Scientist: Which surface of the target, a GYD family protein from Euryarchaeota, does the binder cover?

Colleague: A helix, a neighbouring strand and the loop between them. The binder's second helix lies against the target helix, and its second strand pairs with the target strand. Every structure and outcome here is computed, not measured.

Scientist: The target sequence is MTLYIVLGKLTDIAIAKMKEAKKRDDTAQQIIQSAGGNLISLYYTLGRYDFVAIVELPSPEALANVIINISQWGTLSTESMTAILPEQMYKMAQ

The starting binder is SERAEFERNAREMAEALRRLGRRDPKFMRAVIAAIRKKIDAAPDDVTFAIGIIVEQDEYGNHRHRSKPFPAKYKRELYAMLDELEAQ

In silico complex, binder last:
């Protein structure tokens, strides 16, 4: 299981349809679960990005599946970062 | 035009998949398989979106963008994917 932090930007169309945000986010959770992962946290943000999500996925193939299927939400962009737990970093420093 | 936009998006997708394949051929094949499933599922009379991985590093970090594809060009999309997998 690999932990990812995902930063995203929504299109103007997605922002205009914020009444549908819960259904959209529930669908994203289903896509992630279908890929063998988990949606750990989701926060909407102000500033350069519109949301941050923390997700777990079991493999690069699962990541590919999520990317392809999440694009069903229209025009959006994302950046991902592989997350390392602090304890993992402390262990590596020893 | 619709045709010109399709050609730009298809070219961009093919270039992204070639870059991915040079780094990680197994992962490229997995992404192509996912794209085929999405093309298979799209009704013939709609425009559908495909997520394109535009950057990826050795840690699995990525940048992703979705691009629209009219379903009437499905045969061309399949042909492009077949060509990529043949290499």
């Amino acid at each position: 299981m690999t932990l990812y932090i995902v930063l995203g930007k929504l299109t103007d169309i997605a922002i205009a349809k914020m009444k549908e945000a819960k259904k959209r986010d529930d669908t994203a959770q289903q896509i992630i679960q279908s890929a063998g992962g988990n949606l750990i946290s989701l926060y909407y943000t102000l500033g350069r990005y519109d949301f941050v999500a923390i997700v777990e996925l079991p493999s690069p193939e699962a990541l590919a599946n999520v990317i392809i299927n999440i694009s069903q939400w229209g025009t959006l962009s994302t950046e991902s970062m592989t997350a390392i737990l602090p304890e993992q970093m402390y262990k590596m420093a020893q | 035009s619709e045709r010109a936009e399709f050609e730009r998006n298809a070219r961009e997708m093919a270039e992204a998949l070639r870059r991915l394949g040079r780094r990680d051929p197994k992962f490229m094949r997995a992404v192509i398989a996912a794209i085929r499933k999405k093309i298979d599922a799209a009704p013939d009379d709609v425009t559908f979106a495909i997520g394109i991985i535009v950057e990826q590093d050795e840690y699995g970090n990525h940048r992703h963008r979705s691009k629209p594809f009219p379903a009437k060009y499905k045969r061309e999309l399949y042909a492009m994917l077949d060509e990529l997998e043949a290499q």

The first trial is A30H/I35L/K38R, in the binder's second helix. A30 only grazes target E61, I35 rests on target I68, and K38 touches target I68 and Q72, hydrogen-bonding to the I68 backbone. Does the fit improve?

Colleague: Yes, predicted binding improves, making this the baseline. H30 hydrogen-bonds to target N65 and the E61 backbone, while L35 and R38 lie against target I68. The new bonds may help, but no substitution can be credited separately.

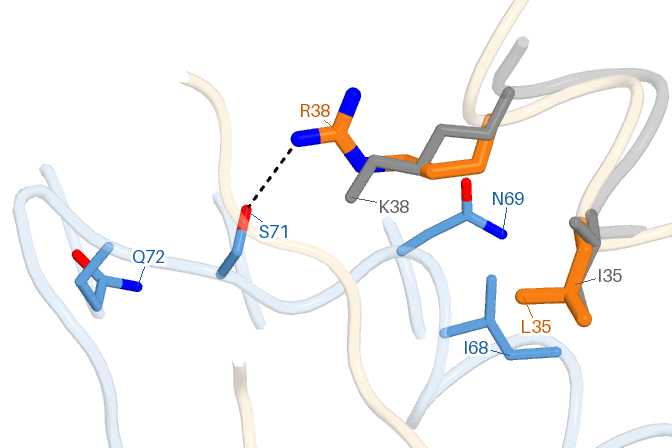
K38R and I35L near target I68 and Q72, with old side chains gray, new ones orange and target residues blue. These views use one predicted model apiece and draw its polar contacts as dashes; only those that persist from model to model count as bonds in the text.

Scientist: In the binder's first strand, I53 contacts target A64. Is I53R a gain, a loss or neutral?

Colleague: A large predicted loss, with no reliable binding pose. This nonpolar spot probably cannot accommodate a long, charged side chain.

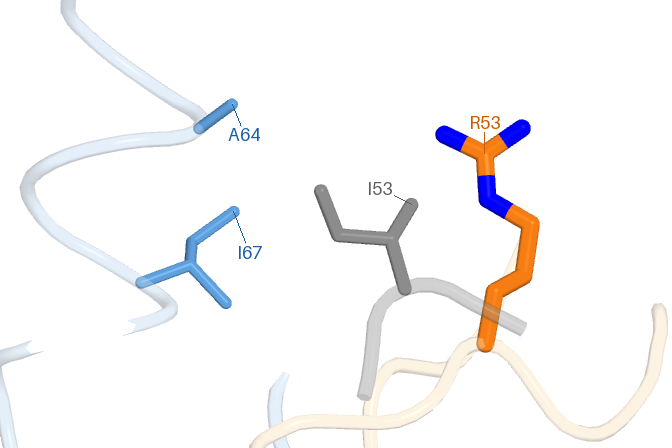
I53R laid onto the baseline pose, beside target A64 and I67.

Scientist: Binder F27 covers target P60, E61 and A64. In the second strand, N61 hydrogen-bonds to target T82, and H64 to T78 while touching I67. What's your estimate for F27W/N61D/H64F?

Colleague: Binding weakens sharply, by this estimate, and no convincing complex forms. Phenylalanine cannot make histidine's side-chain hydrogen bonds, but any of the three could be responsible.

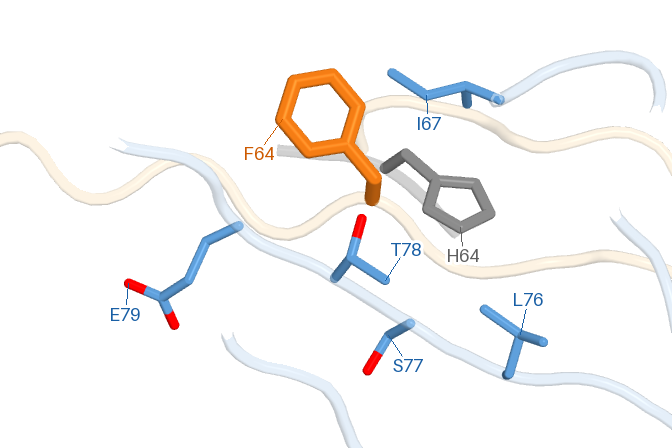
H64F laid onto the baseline pose, near target I67 and T78.

Scientist: F27V/N61D/R63H changes two of those positions, plus binder R63, which lies against target E79. Is binding preserved, improved or reduced?

Colleague: Greatly reduced in the prediction, with the binder's placement uncertain. Losing positive charge and adding negative charge near target E79 could hurt, as could shrinking F27.

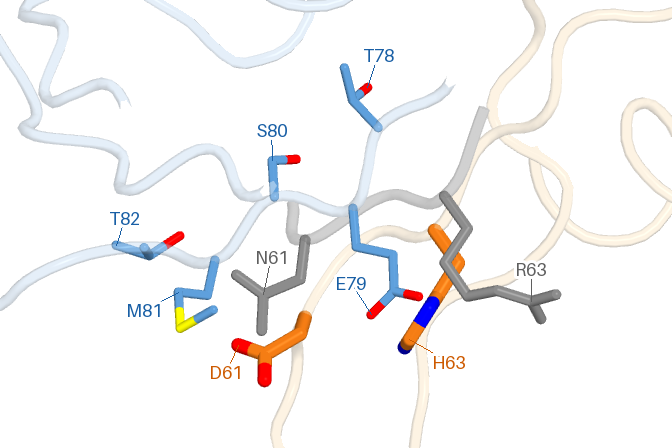
N61D and R63H beside the target strand from T78 to T82.

Scientist: Binder L35 leans on target I68. I'm worried L35M might wreck binding. Should I be?

Colleague: No, predicted binding stays about level, and the baseline stands. Methionine keeps that contact, though binder N61 leaves target S80. Either hydrophobic side chain seems adequate.

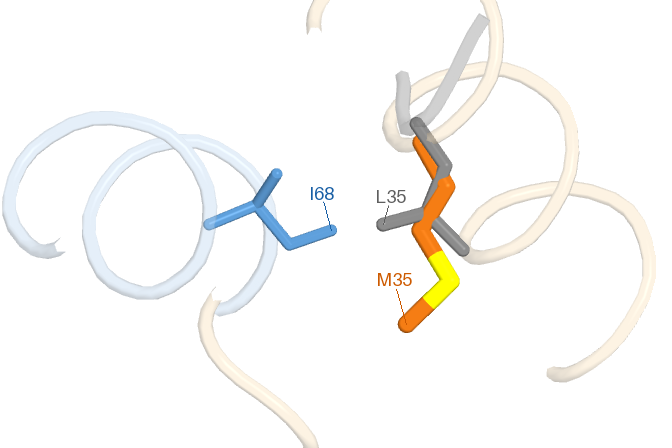
L35M next to target I68.

Scientist: G51, in the binder's first strand, just brushes target I67 and I68. Does G51Y improve complementarity?

Colleague: No, modelled binding worsens. Tyrosine reaches target I67, I68 and S71, but binder I53, H62 and H64 each lose a contact. The ring may wedge the surfaces apart.

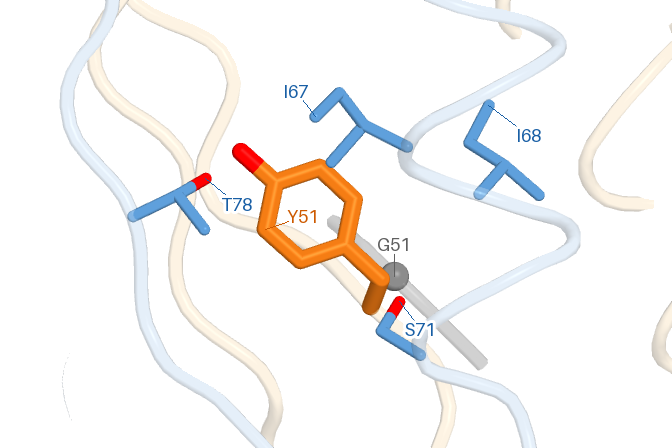
G51Y among target I67, I68 and S71.

Scientist: How would you label F27V alone, replacing the binder's ring over target P60, E61 and A64?

Colleague: A large predicted loss, without a dependable pose. Valine may be too short, and its early branching suits helices poorly. This substitution could by itself explain the F27V/N61D/R63H result.

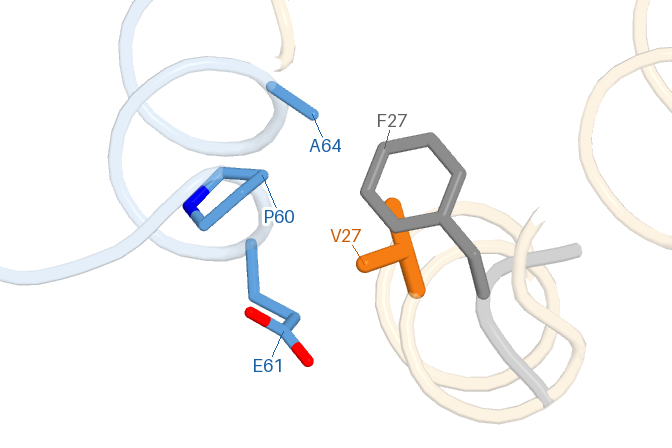
F27V opposite target P60, E61 and A64.

Scientist: Binder Y59, in a loop, hydrogen-bonds through its backbone to target T82. H64 sits against target I67 and T78, and R65 against S77. Your estimate for Y59W/H64R/R65M?

Colleague: Much weaker predicted binding, with no settled pose. Arginine may not fit where histidine does, but the three effects can't be separated.

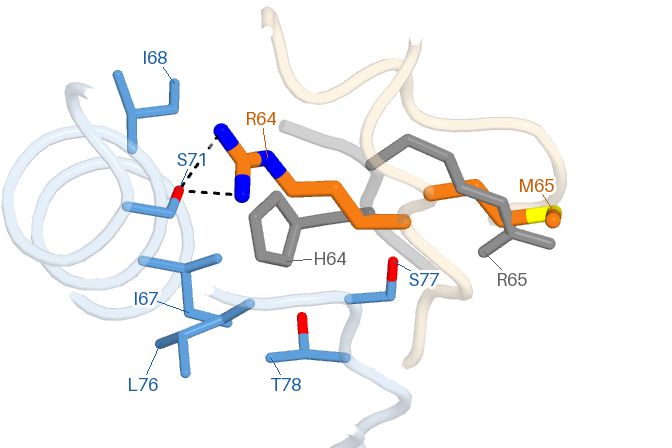
H64R and R65M near target I67, S77 and T78.

Scientist: What happens with F27L, at the binder position covering target P60, E61 and A64?

Colleague: Predicted binding improves, and this becomes the baseline. Leucine holds target P60 and E61 but gives up A64, and binder I53 shifts from target A64 to I67. Leucine plausibly offers more reach than valine and less bulk than phenylalanine.

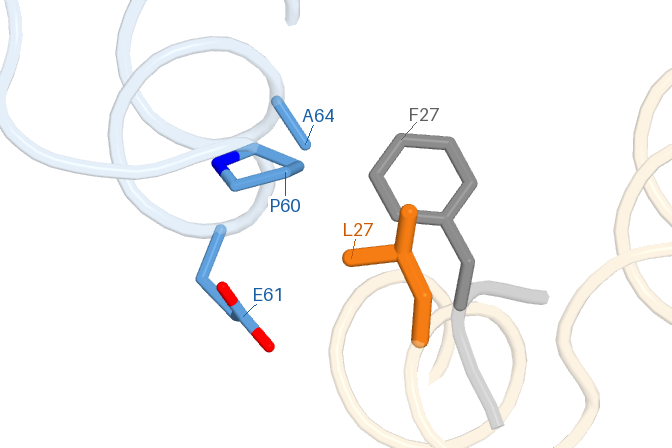
F27L facing target P60, E61 and A64.

Scientist: Binder H30 touches target E61 and hydrogen-bonds to N65. Should H30R worry me?

Colleague: Yes, binding is predicted to fall steeply, leaving no trustworthy pose. Although target E61 is acidic, arginine may be too long to reproduce histidine's hydrogen bond.

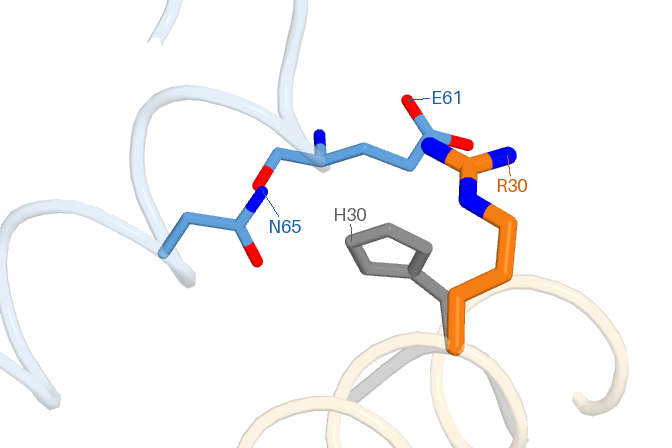
H30R laid onto the baseline pose, near target E61 and N65.

Scientist: P68, in the binder's second strand, has no lasting target contact. Does P68R improve the interface?

Colleague: Yes, computed binding improves, and the substitution joins the baseline. Arginine makes no lasting contact either, but binder I50 now meets target I68, and binder I53 meets target L63. Removing proline may relax the strand, though the contacts don't establish why.

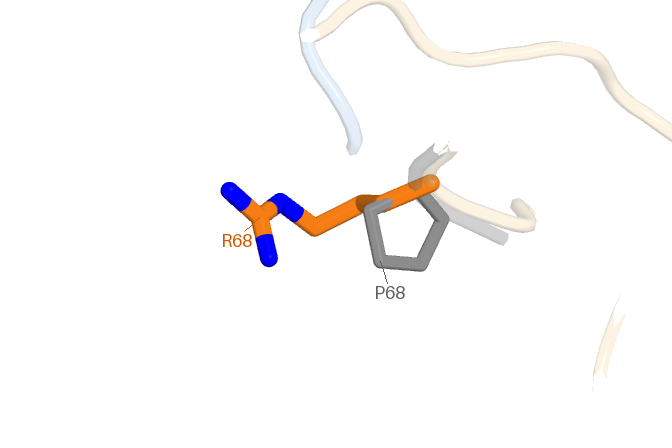
P68R, with no target residue close enough to draw.

Scientist: Binder R38 lies across target I68 and Q72. Gain, loss or neutral for R38A?

Colleague: A large predicted loss. Alanine scarcely reaches target I68, and binder I50 loses hold of it too. A long side chain, like arginine or the original lysine, seems necessary to cover this patch.

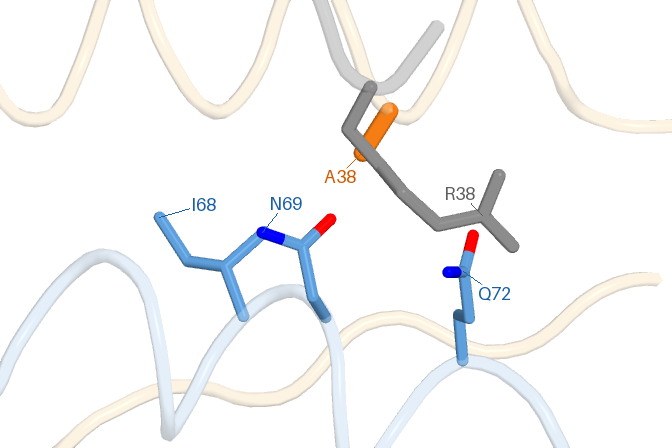
R38A near target I68 and Q72.

Scientist: Binder I50 contacts target I68, I52 skims target I67, and S66 hydrogen-bonds to target S71 and the L76 backbone. How do you estimate I50H/I52V/S66V?

Colleague: Far weaker, by the prediction, with no clear pose. Valine lacks serine's hydroxyl and histidine is more polar than isoleucine, but neither is tested alone.

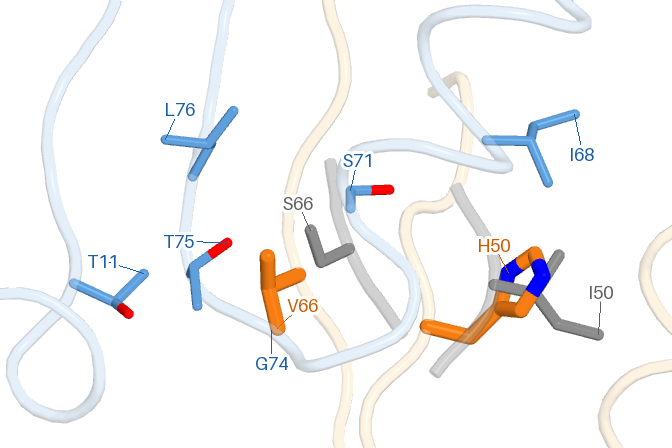
S66V and I50H near target I68, S71 and L76.

Scientist: A49, in the binder's first strand, touches target Q72. Does A49R preserve, improve or reduce binding?

Colleague: Predicted binding is reduced. Arginine also reaches target G74, and binder R65 gains a hydrogen bond, but binder H30, I53 and H64 each lose an interaction. The extra bulk may shift the binder.

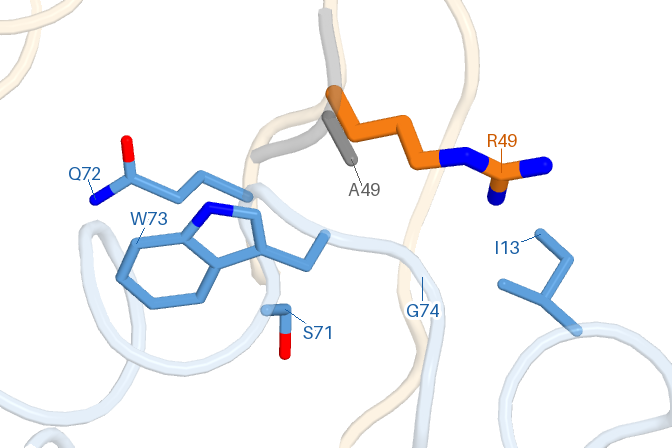
A49R beside target Q72 and G74.

Scientist: A10, in the binder's first helix, has no stable target contact. Is A10K cause for concern?

Colleague: No, it seems to leave predicted binding alone, presumably because lysine also stays clear of the target. Binder I50 loses its contact with target I68, and the baseline stays.

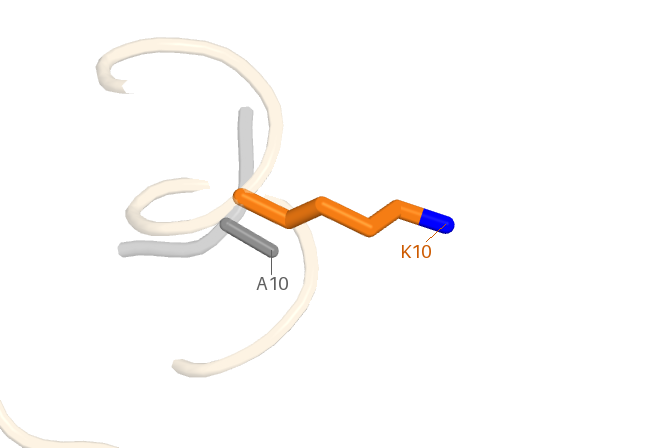
A10K, with no target residue within drawing range.

Scientist: Does Y59R improve the fit where the binder's backbone bonds to target T82?

Colleague: No, modelled binding worsens. That bond survives, while binder I53 loses target L63. The contacts offer no clear explanation.

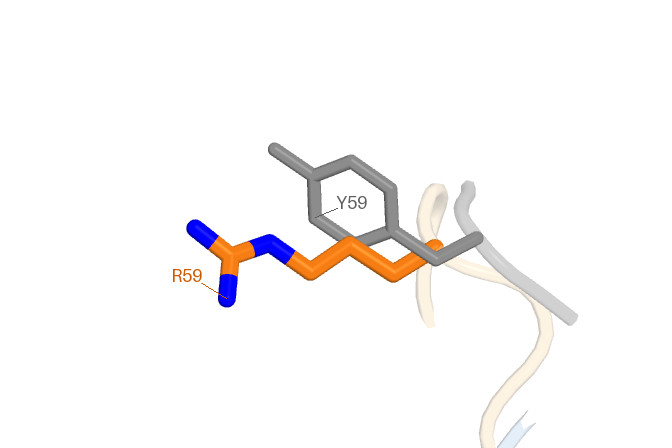
Y59R, with no target residue near enough to show.

Scientist: Which design comes out best overall?

Colleague: The one carrying F27L/A30H/I35L/K38R/P68R, with a confidently modelled interface and far better predicted binding than the start. Its sequence is SERAEFERNAREMAEALRRLGRRDPKLMRHVIAALRKRIDAAPDDVTFAIGIIVEQDEYGNHRHRSKRFPAKYKRELYAMLDELEAQ

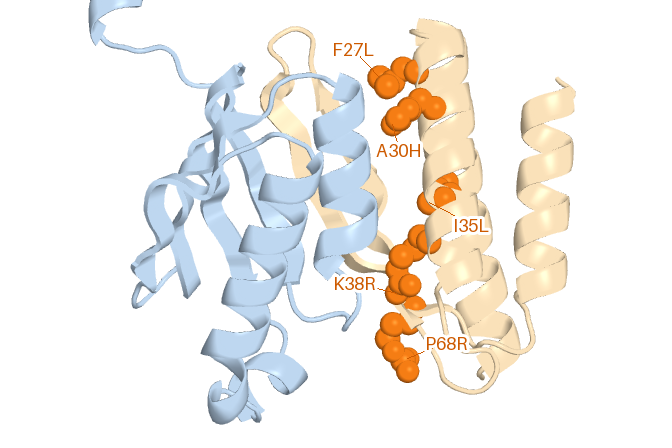
The final complex, with the target pale blue, the binder pale orange and substituted side chains as orange spheres.

Scientist: So what does this target want from a binder?

Colleague: Along the target helix, the predictions favor leucine at binder position 27 over target P60 and E61, and histidine at 30 bonding to target E61 and N65. Target I68 is best covered by leucine or methionine at binder 35 and a long arginine at 38, with binder I50 alongside. Binder I53 supplies nonpolar contact with target L63 and I67.

Along the target strand, the best model pairs the backbones of binder H62 and H64 with target S80 and T78. Binder N61, H64 and S66 add hydrogen bonds, and R63 forms a salt bridge with target E79, though none of these is tested singly. Away from the target, binder position 68 does better with arginine than proline.

On the binder, the predictions argue against bulk at 49 and 51, valine at 27, alanine at 38, and arginine at 30, 53 or 59. A larger side chain that adds a contact can cost several elsewhere.